Biochemist: The target is a four-helix bundle protein from Bacteroidota, possibly just one domain of it: MHNFRQLQIWKEGMAIAKATYLLINILPSKEKFGLISQISRCAVSVPSNVAEGSSRSSNKEFGHFLSIALGSLFELETQLLLSADLGFLTSEHIESLLTEIIQLQKKISTFKKTLI

The starting binder is a nanobody, numbered sequentially rather than by an antibody scheme: QVQLQESGGGLVQAGGSLRLSCAASGHTSSIEIVGWFRQAPGKEREFVGAILLKFGITSYADSVKDRFTISRDNAKNTVYLEMNNLKPEDTAVYYCAADNDLTLDLPDEDEYDYWGQGTQVTVSS

This is the structural model for those sequences.
Amino acid sequence: MHNFRQLQIWKEGMAIAKATYLLINILPSKEKFGLISQISRCAVSVPSNVAEGSSRSSNKEFGHFLSIALGSLFELETQLLLSADLGFLTSEHIESLLTEIIQLQKKISTFKKTLI
Amino acid sequence: QVQLQESGGGLVQAGGSLRLSCAASGHTSSIEIVGWFRQAPGKEREFVGAILLKFGITSYADSVKDRFTISRDNAKNTVYLEMNNLKPEDTAVYYCAADNDLTLDLPDEDEYDYWGQGTQVTVSS
């Protein structure tokens, strides 16, 4: 249906995922099976669900996968904020990434509306 | 295209500090990654660290972690490498490199399209 590599929401999802993978190296190793694992899962889920949704034959199915990607962005935002509240990251570590996460949340929401 | 120019190299005593600059000119709006590499005499070029410009997020080689810091000034199209607690083994020509593809492998020098000419850093004991 779509060439997913041409989608801006996929490109931005990939950029966020790479940035997140680099950022979590700052987290303490004791969080390997805690926040590191959760943040990694959410970060990969964003572009993965955009790509999977784009392969579906209907706009309804595409919209469903975009909702999953959007949910992952909300989880990722929450987990980065929690990491800062726990003192594992500073506001300076996450502020640019959070800005891009929130922008992508808005872009995915808008893109979903075009599928109706 | 993109041109990169390093500056700030020189001679410094062990334990000292230097700040290198990598100034970009040309079509800089497409640059997503800047990496720093170094080459000591008779050795292969090695990765020092990189920054994702949009995010300000950095990654470092283990040998320089906690001593070197990469930062950016997007308004000036400049990336900095602040080197602290320098050791004689940090003596090398330092290169900045850039690319517009976020999918590249950060330590892999062959994936960077744009390169500066290098600046010499010499750390005396």

Where do they meet?

Structural biologist: On a helical surface, where the target's hydrophobic Ala15, Ile16, Ala19, Leu22, Leu23 and Leu97 lie alongside polar Glu12, Lys18, Ser96 and Glu100. The nanobody reaches it with its CDR2 and CDR3 loops. Every structure and binding outcome here is computed, not measured.

Biochemist: Does L52F+F55L+L102P+T103I undermine what the starting design already does well?

Structural biologist: Yes, it is predicted to undermine it. In CDR2, Leu52 rests on target Ala19 and Leu22, while Phe55 covers target Ala15, Ile16, Ala19, Leu97 and Glu100. In CDR3, Leu102 touches target Ala15 and makes a backbone hydrogen bond to Lys18, which the binder's Thr103 only grazes. The variant has no reliable pose. A smaller side chain at 55 or a backbone-constraining proline could be responsible, but the changes can't be separated.

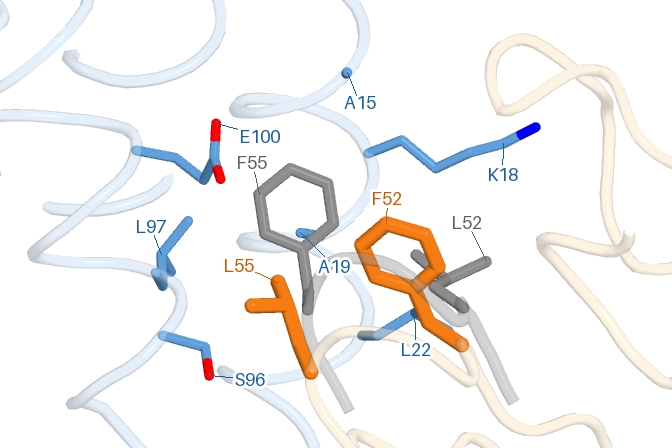
F55L and L52F near target Ala15, Ala19, Leu22 and Leu97, with old side chains gray, new ones orange and target residues blue. Here and below, any dashes link polar atoms that lie close in one sampled model; the text goes by what most predictions agree on, which may be fewer bonds.

Biochemist: Say whether K54R+L104T raises binding.

Structural biologist: It does, by prediction, and this becomes the running best. In CDR2, Arg54 keeps Lys54's salt bridge to target Glu100, though not its packing there. In CDR3, Thr104 keeps Leu104's backbone hydrogen bond to target Lys18. Framework Arg72 also gains a hydrogen bond to target Ser96. Arginine's broad charged tip may suit this acidic edge, though either change could explain the gain.

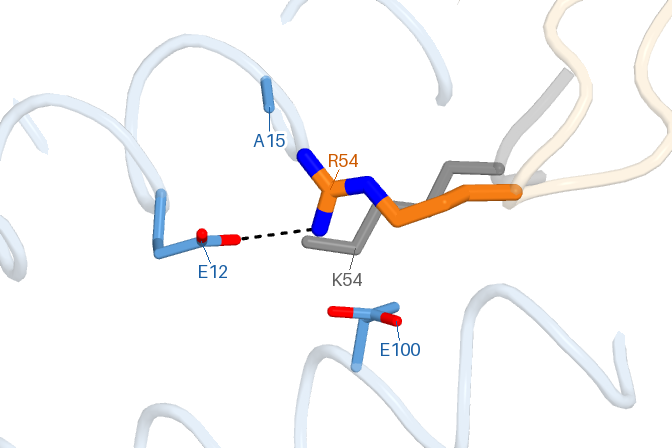
K54R beside target Glu12, Ala15 and Glu100.

Biochemist: Rate L106A as a modification to binding.

Structural biologist: Very harmful, most likely. Leu106 in CDR3 lies against target Lys18 and Leu22, and with alanine the complex can't be modelled confidently. A methyl group is presumably too short to cover Leu22 and the lysine's hydrocarbon stem.

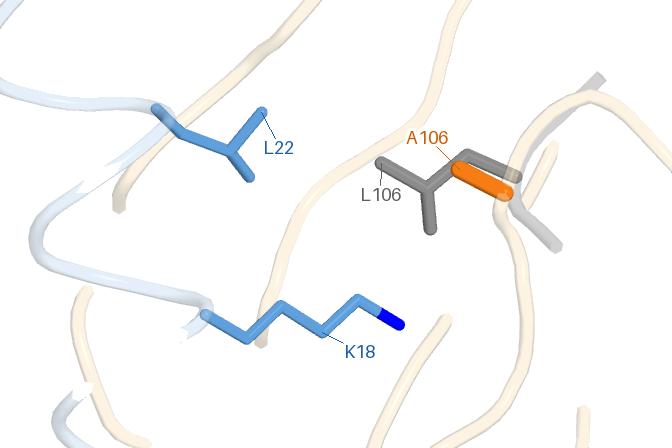
L106A beside target Lys18 and Leu22.

Biochemist: Any binding penalty from F55L+S59V+L102E+L106I?

Structural biologist: Yes, a large predicted penalty, and no trustworthy pose. Ser59 in CDR2 only brushes target Leu22, but the other changes remove the Phe55 ring, introduce a charge where Leu102 meets target Ala15, and shift the branching at 106. Any of them could spoil the hydrophobic fit.

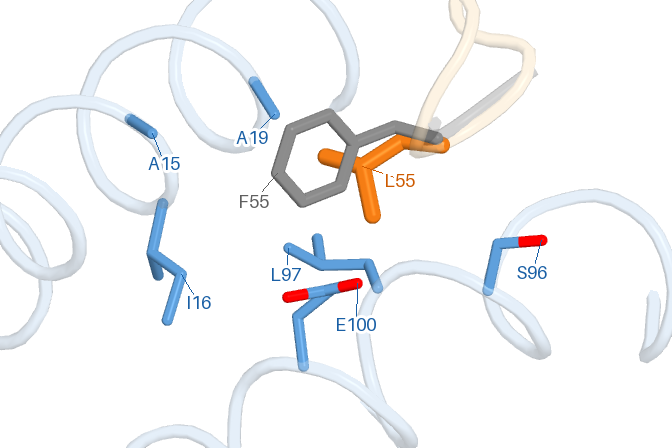
F55L, overlaid on the earlier design's pose, near target Ala15, Ile16, Ala19 and Leu97.

Biochemist: Does I33L+F55Y undermine the running best?

Structural biologist: Yes, severely in the prediction, leaving the binding mode uncertain. Ile33 in CDR1 hardly reaches target Lys18, so suspicion falls on position 55, where tyrosine adds a hydroxyl in mostly nonpolar surroundings. Still, I33L might disturb the loops from behind.

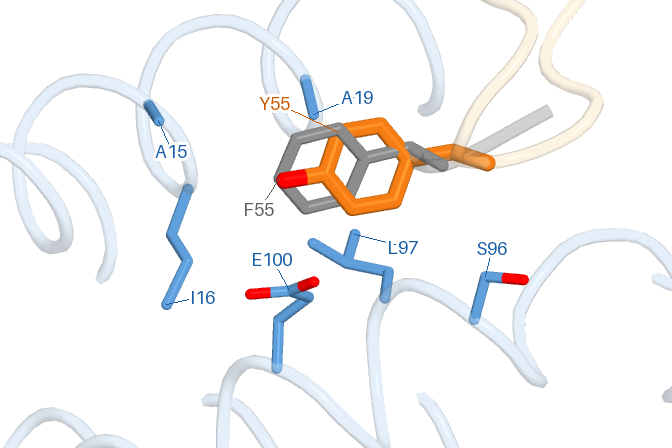
F55Y near target Ala15, Ile16, Ala19, Leu97 and Glu100.

Biochemist: Say whether L106Q raises binding.

Structural biologist: It doesn't; predicted binding drops sharply, and no clear pose emerges. Glutamine has the length to reach target Lys18 and Leu22, but ends in a polar amide. Taken with alanine, that suggests position 106 needs both bulk and hydrophobicity.

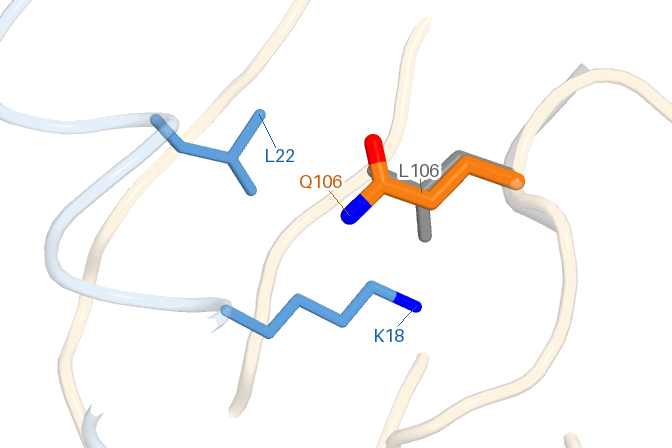
L106Q beside target Lys18 and Leu22.

Biochemist: How would you rate L52I+F55R?

Structural biologist: Most likely very harmful to binding, with no dependable model of the complex. Arginine puts a charge where Phe55 covers target Ile16, Ala19 and Leu97, probably a poor trade even with Glu100 nearby. Isoleucine may also fit target Ala19 and Leu22 less well than Leu52 does.

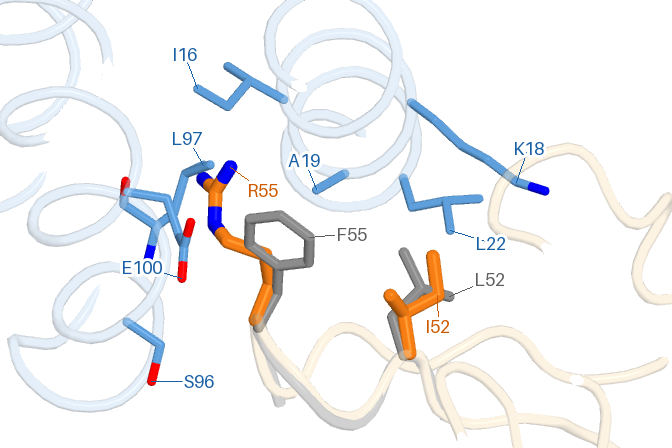
F55R and L52I, overlaid on the earlier design's pose, near target Ile16, Ala19, Leu22, Leu97 and Glu100.

Biochemist: Any binding penalty from I57V+L102V?

Structural biologist: None; it's a predicted bonus, and both changes carry forward. Val57 in CDR2 meets target Ala19, Leu22 and Leu23, as isoleucine did. Val102 retains the contact with target Ala15 and the backbone hydrogen bond to Lys18, and the binder's Leu52 now reaches that lysine too. Perhaps shorter hydrophobic side chains let the loops settle more snugly.

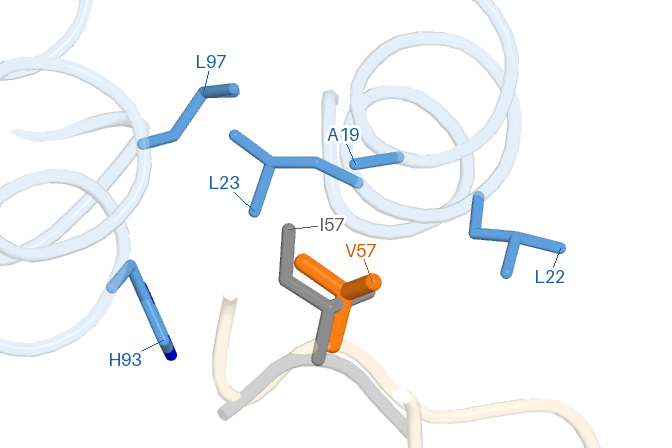
I57V near target Ala19, Leu22 and Leu23.

Biochemist: Does R54K undermine what the running best does well?

Structural biologist: Yes, the prediction says so. By now Arg54 forms salt bridges with target Glu12 as well as Glu100, whereas lysine merely leans on Glu100. The charge is the same, so the forked guanidinium group probably matters for spanning the glutamates. Arginine stays.

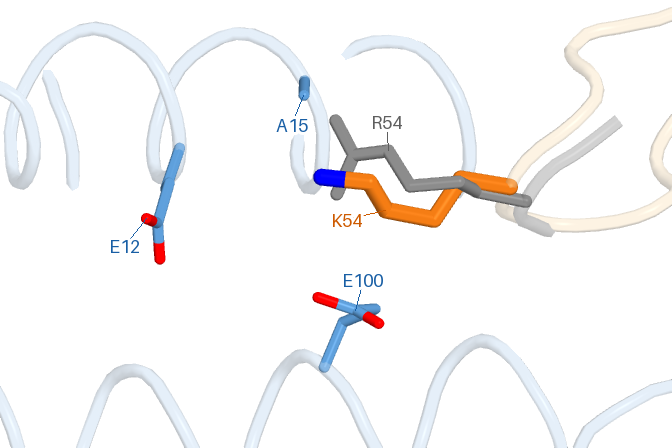
R54K beside target Glu12, Ala15 and Glu100.

Biochemist: Say whether L53V+D99S+D108N+E111K raises binding.

Structural biologist: It does in the model, and the whole set joins the running best. Position 53 in CDR2 and the others in CDR3 have no consistent contact with the target before or after, so contacts don't explain it. The binder becomes less negative, which might help near the target's glutamates, or its loops may shift.

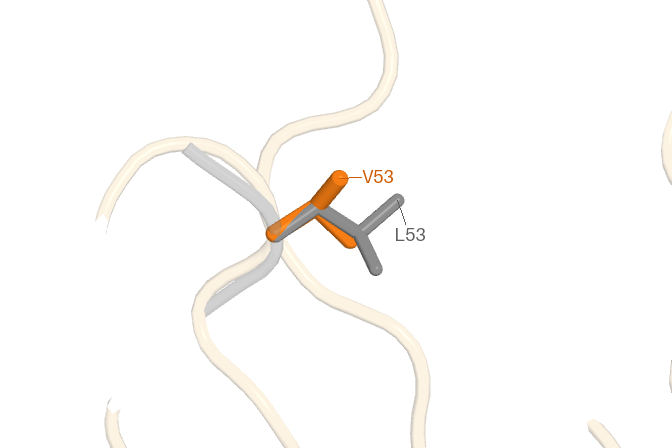
L53V, with no target residue close enough to draw.

Biochemist: Rate D101E for binding.

Structural biologist: Beneficial, most likely, and it is kept. Neither aspartate nor glutamate at this CDR3 position touches the target steadily, but the neighbours rearrange. Val102 now packs against target Lys18, and Thr104 against Lys18 and Leu22. In exchange, Thr104 gives up its backbone hydrogen bond, Leu52 leaves target Lys18, and Val57 leaves target Ala19. The longer side chain may act indirectly, by reseating CDR3.

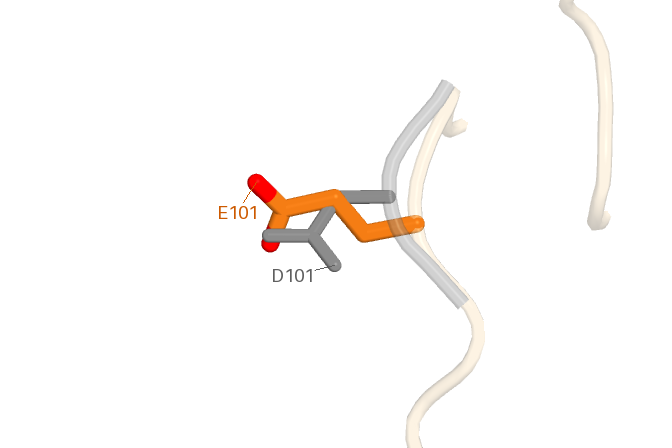
D101E, with no target residue near enough to show.

Biochemist: Any binding penalty from R54W+F55Y+T104F+L106G?

Structural biologist: Yes, a heavy one is predicted, with no credible pose. Tryptophan can't make Arg54's salt bridges, and glycine strips away the side chain that Leu106 lays on target Leu22. Phenylalanine may crowd Thr104's spot. Tyrosine alters Phe55, which now also has a backbone-to-backbone hydrogen bond with target Leu97. No single change can be blamed.

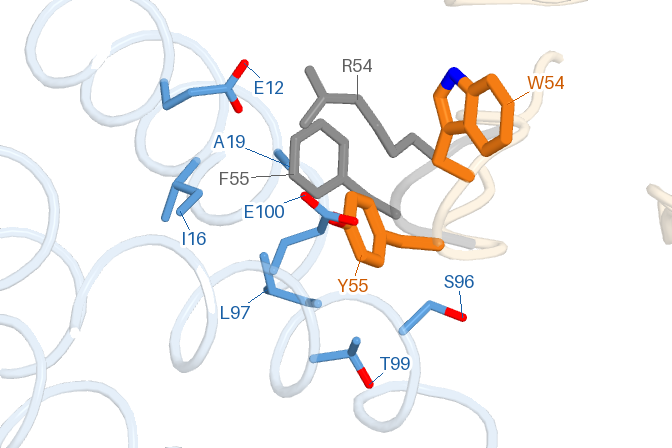
F55Y and R54W, overlaid on the earlier design's pose, near target Glu12, Ile16, Leu97 and Glu100.

Biochemist: Does L52D+F55R undermine the running best?

Structural biologist: Yes, predicted binding falls a long way, and the binder's placement is unresolved. Both changes put charges against hydrophobic surface, aspartate by target Ala19 and Leu22, arginine by Ile16 and Leu97. Taking those groups out of water is likely to be costly.

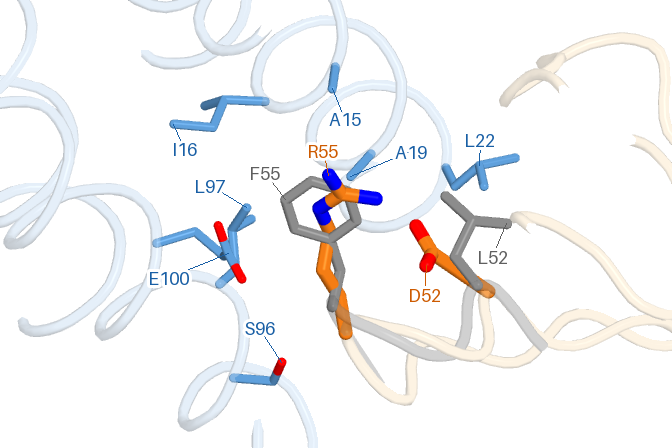
F55R and L52D near target Ile16, Ala19, Leu22, Leu97 and Glu100.

Biochemist: Say whether L52F+F55V raises binding.

Structural biologist: It doesn't; it is expected to lower it greatly, and no convincing pose appears. Both positions stay hydrophobic, so shape seems to count as well. Valine probably can't span target Ala15 to Leu97 as Phe55 does, and a ring at 52 may be too bulky over target Ala19 and Leu22.

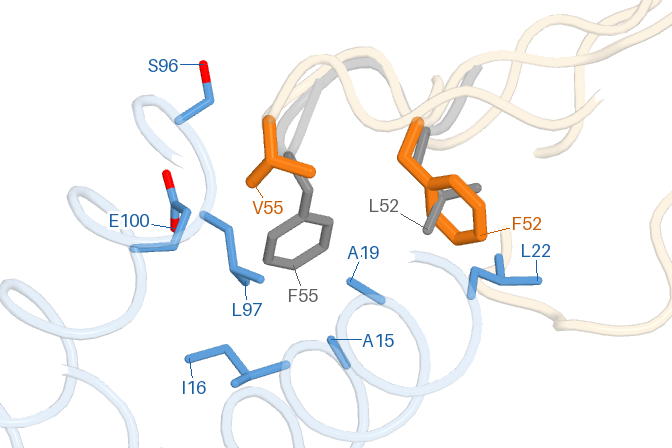
F55V and L52F, overlaid on the earlier design's pose, near target Ala15, Ala19, Leu22 and Leu97.

Biochemist: Rate T103E as a modification to binding.

Structural biologist: Harmful, most likely. Thr103 now just skims target Leu22, while Glu103 makes a backbone hydrogen bond to target Lys18, though no salt bridge. The contacts don't account for the decline, and an added hydrogen bond is no guarantee of a better design.

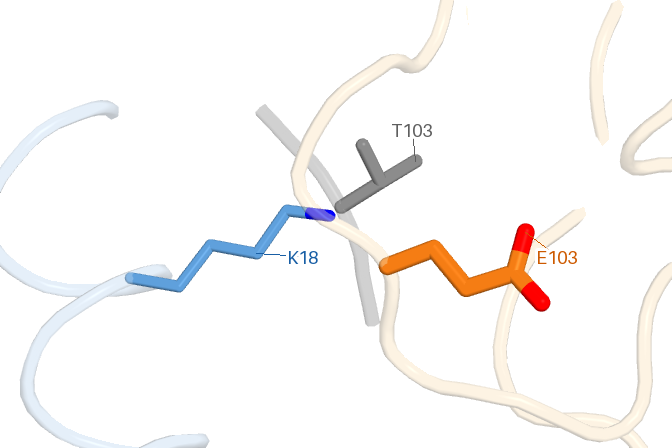
T103E beside target Lys18.

Biochemist: Any binding penalty from T103K+T104G?

Structural biologist: Yes, a large one in the prediction. Neither new residue holds a steady contact, so Thr104's packing on target Lys18 and Leu22 disappears, and Val102 loses target Ala15 too. Glycine may loosen the loop, and the new lysine may be repelled by target Lys18.

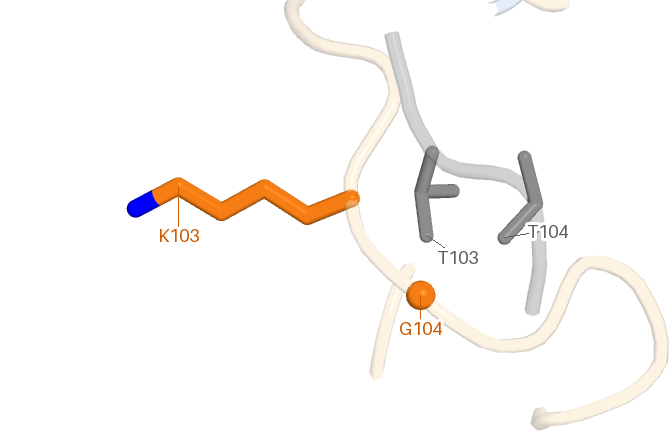
T104G and T103K, with the old binder overlaid on the new pose and no target residue close enough to draw.

Biochemist: Does L52I+F55Y+G56Y+V57W undermine the running best?

Structural biologist: Yes, it is predicted to undermine it badly, with no well-defined pose. Besides altering Leu52 and Phe55, it puts large rings where Gly56 barely reaches target Ser96 and where Val57 sits on target Leu22 and Leu23. CDR2 may lack the room, and its turn may need glycine's flexibility.

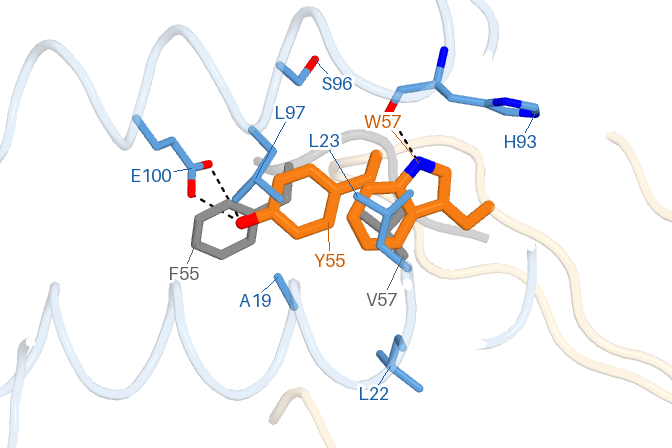
F55Y and V57W near target Ala19, Leu22, Leu23, Ser96 and Leu97.

Biochemist: Which design comes out best overall?

Structural biologist: The one carrying L53V+K54R+I57V+D99S+D101E+L102V+L104T+D108N+E111K. It is predicted to bind far better than the start, with a confidently modelled interface: QVQLQESGGGLVQAGGSLRLSCAASGHTSSIEIVGWFRQAPGKEREFVGAILVRFGVTSYADSVKDRFTISRDNAKNTVYLEMNNLKPEDTAVYYCAASNEVTTDLPNEDKYDYWGQGTQVTVSS

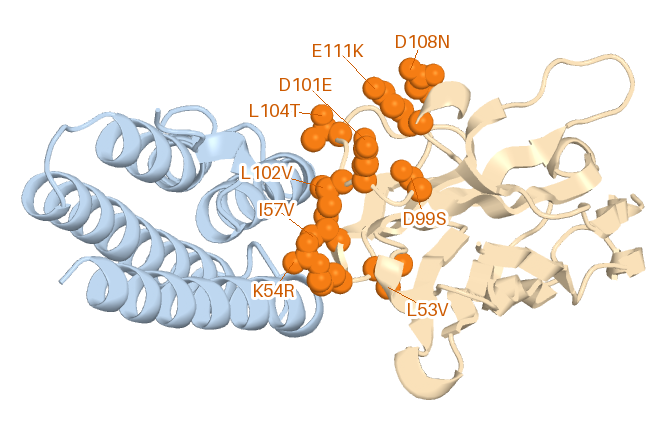
The final complex, with the target pale blue, the binder pale orange and side chains that differ from the start as orange spheres.

Biochemist: So what does this target want from a binder?

Structural biologist: The predictions favor a closely fitted hydrophobic centre with polar contacts at its edge. In CDR2, that means Phe55 across target Ala15, Ile16, Ala19, Leu97 and Glu100, Leu52 on target Ala19 and Leu22, and compact Val57 on target Leu22 and Leu23. Every variant replacing Phe55 or Leu52 fares worse, though neither is ever changed alone. At the edge, arginine is preferred to lysine at 54, bridging target Glu12 and Glu100, and framework Arg72 hydrogen-bonds to target Ser96.

In CDR3, they favor modest side chains, Val102 against target Ala15 and Lys18 and Thr104 against Lys18 and Leu22, with hydrophobic Leu106 on target Leu22. Just off the interface, Glu101 helps, and a less acidic loop may too.

They argue against a tiny or polar residue at 106 and glutamate at 103. Less certainly, since these come only in combinations, they argue against charges or extra bulk in the hydrophobic centre and glycine in place of a side chain that packs.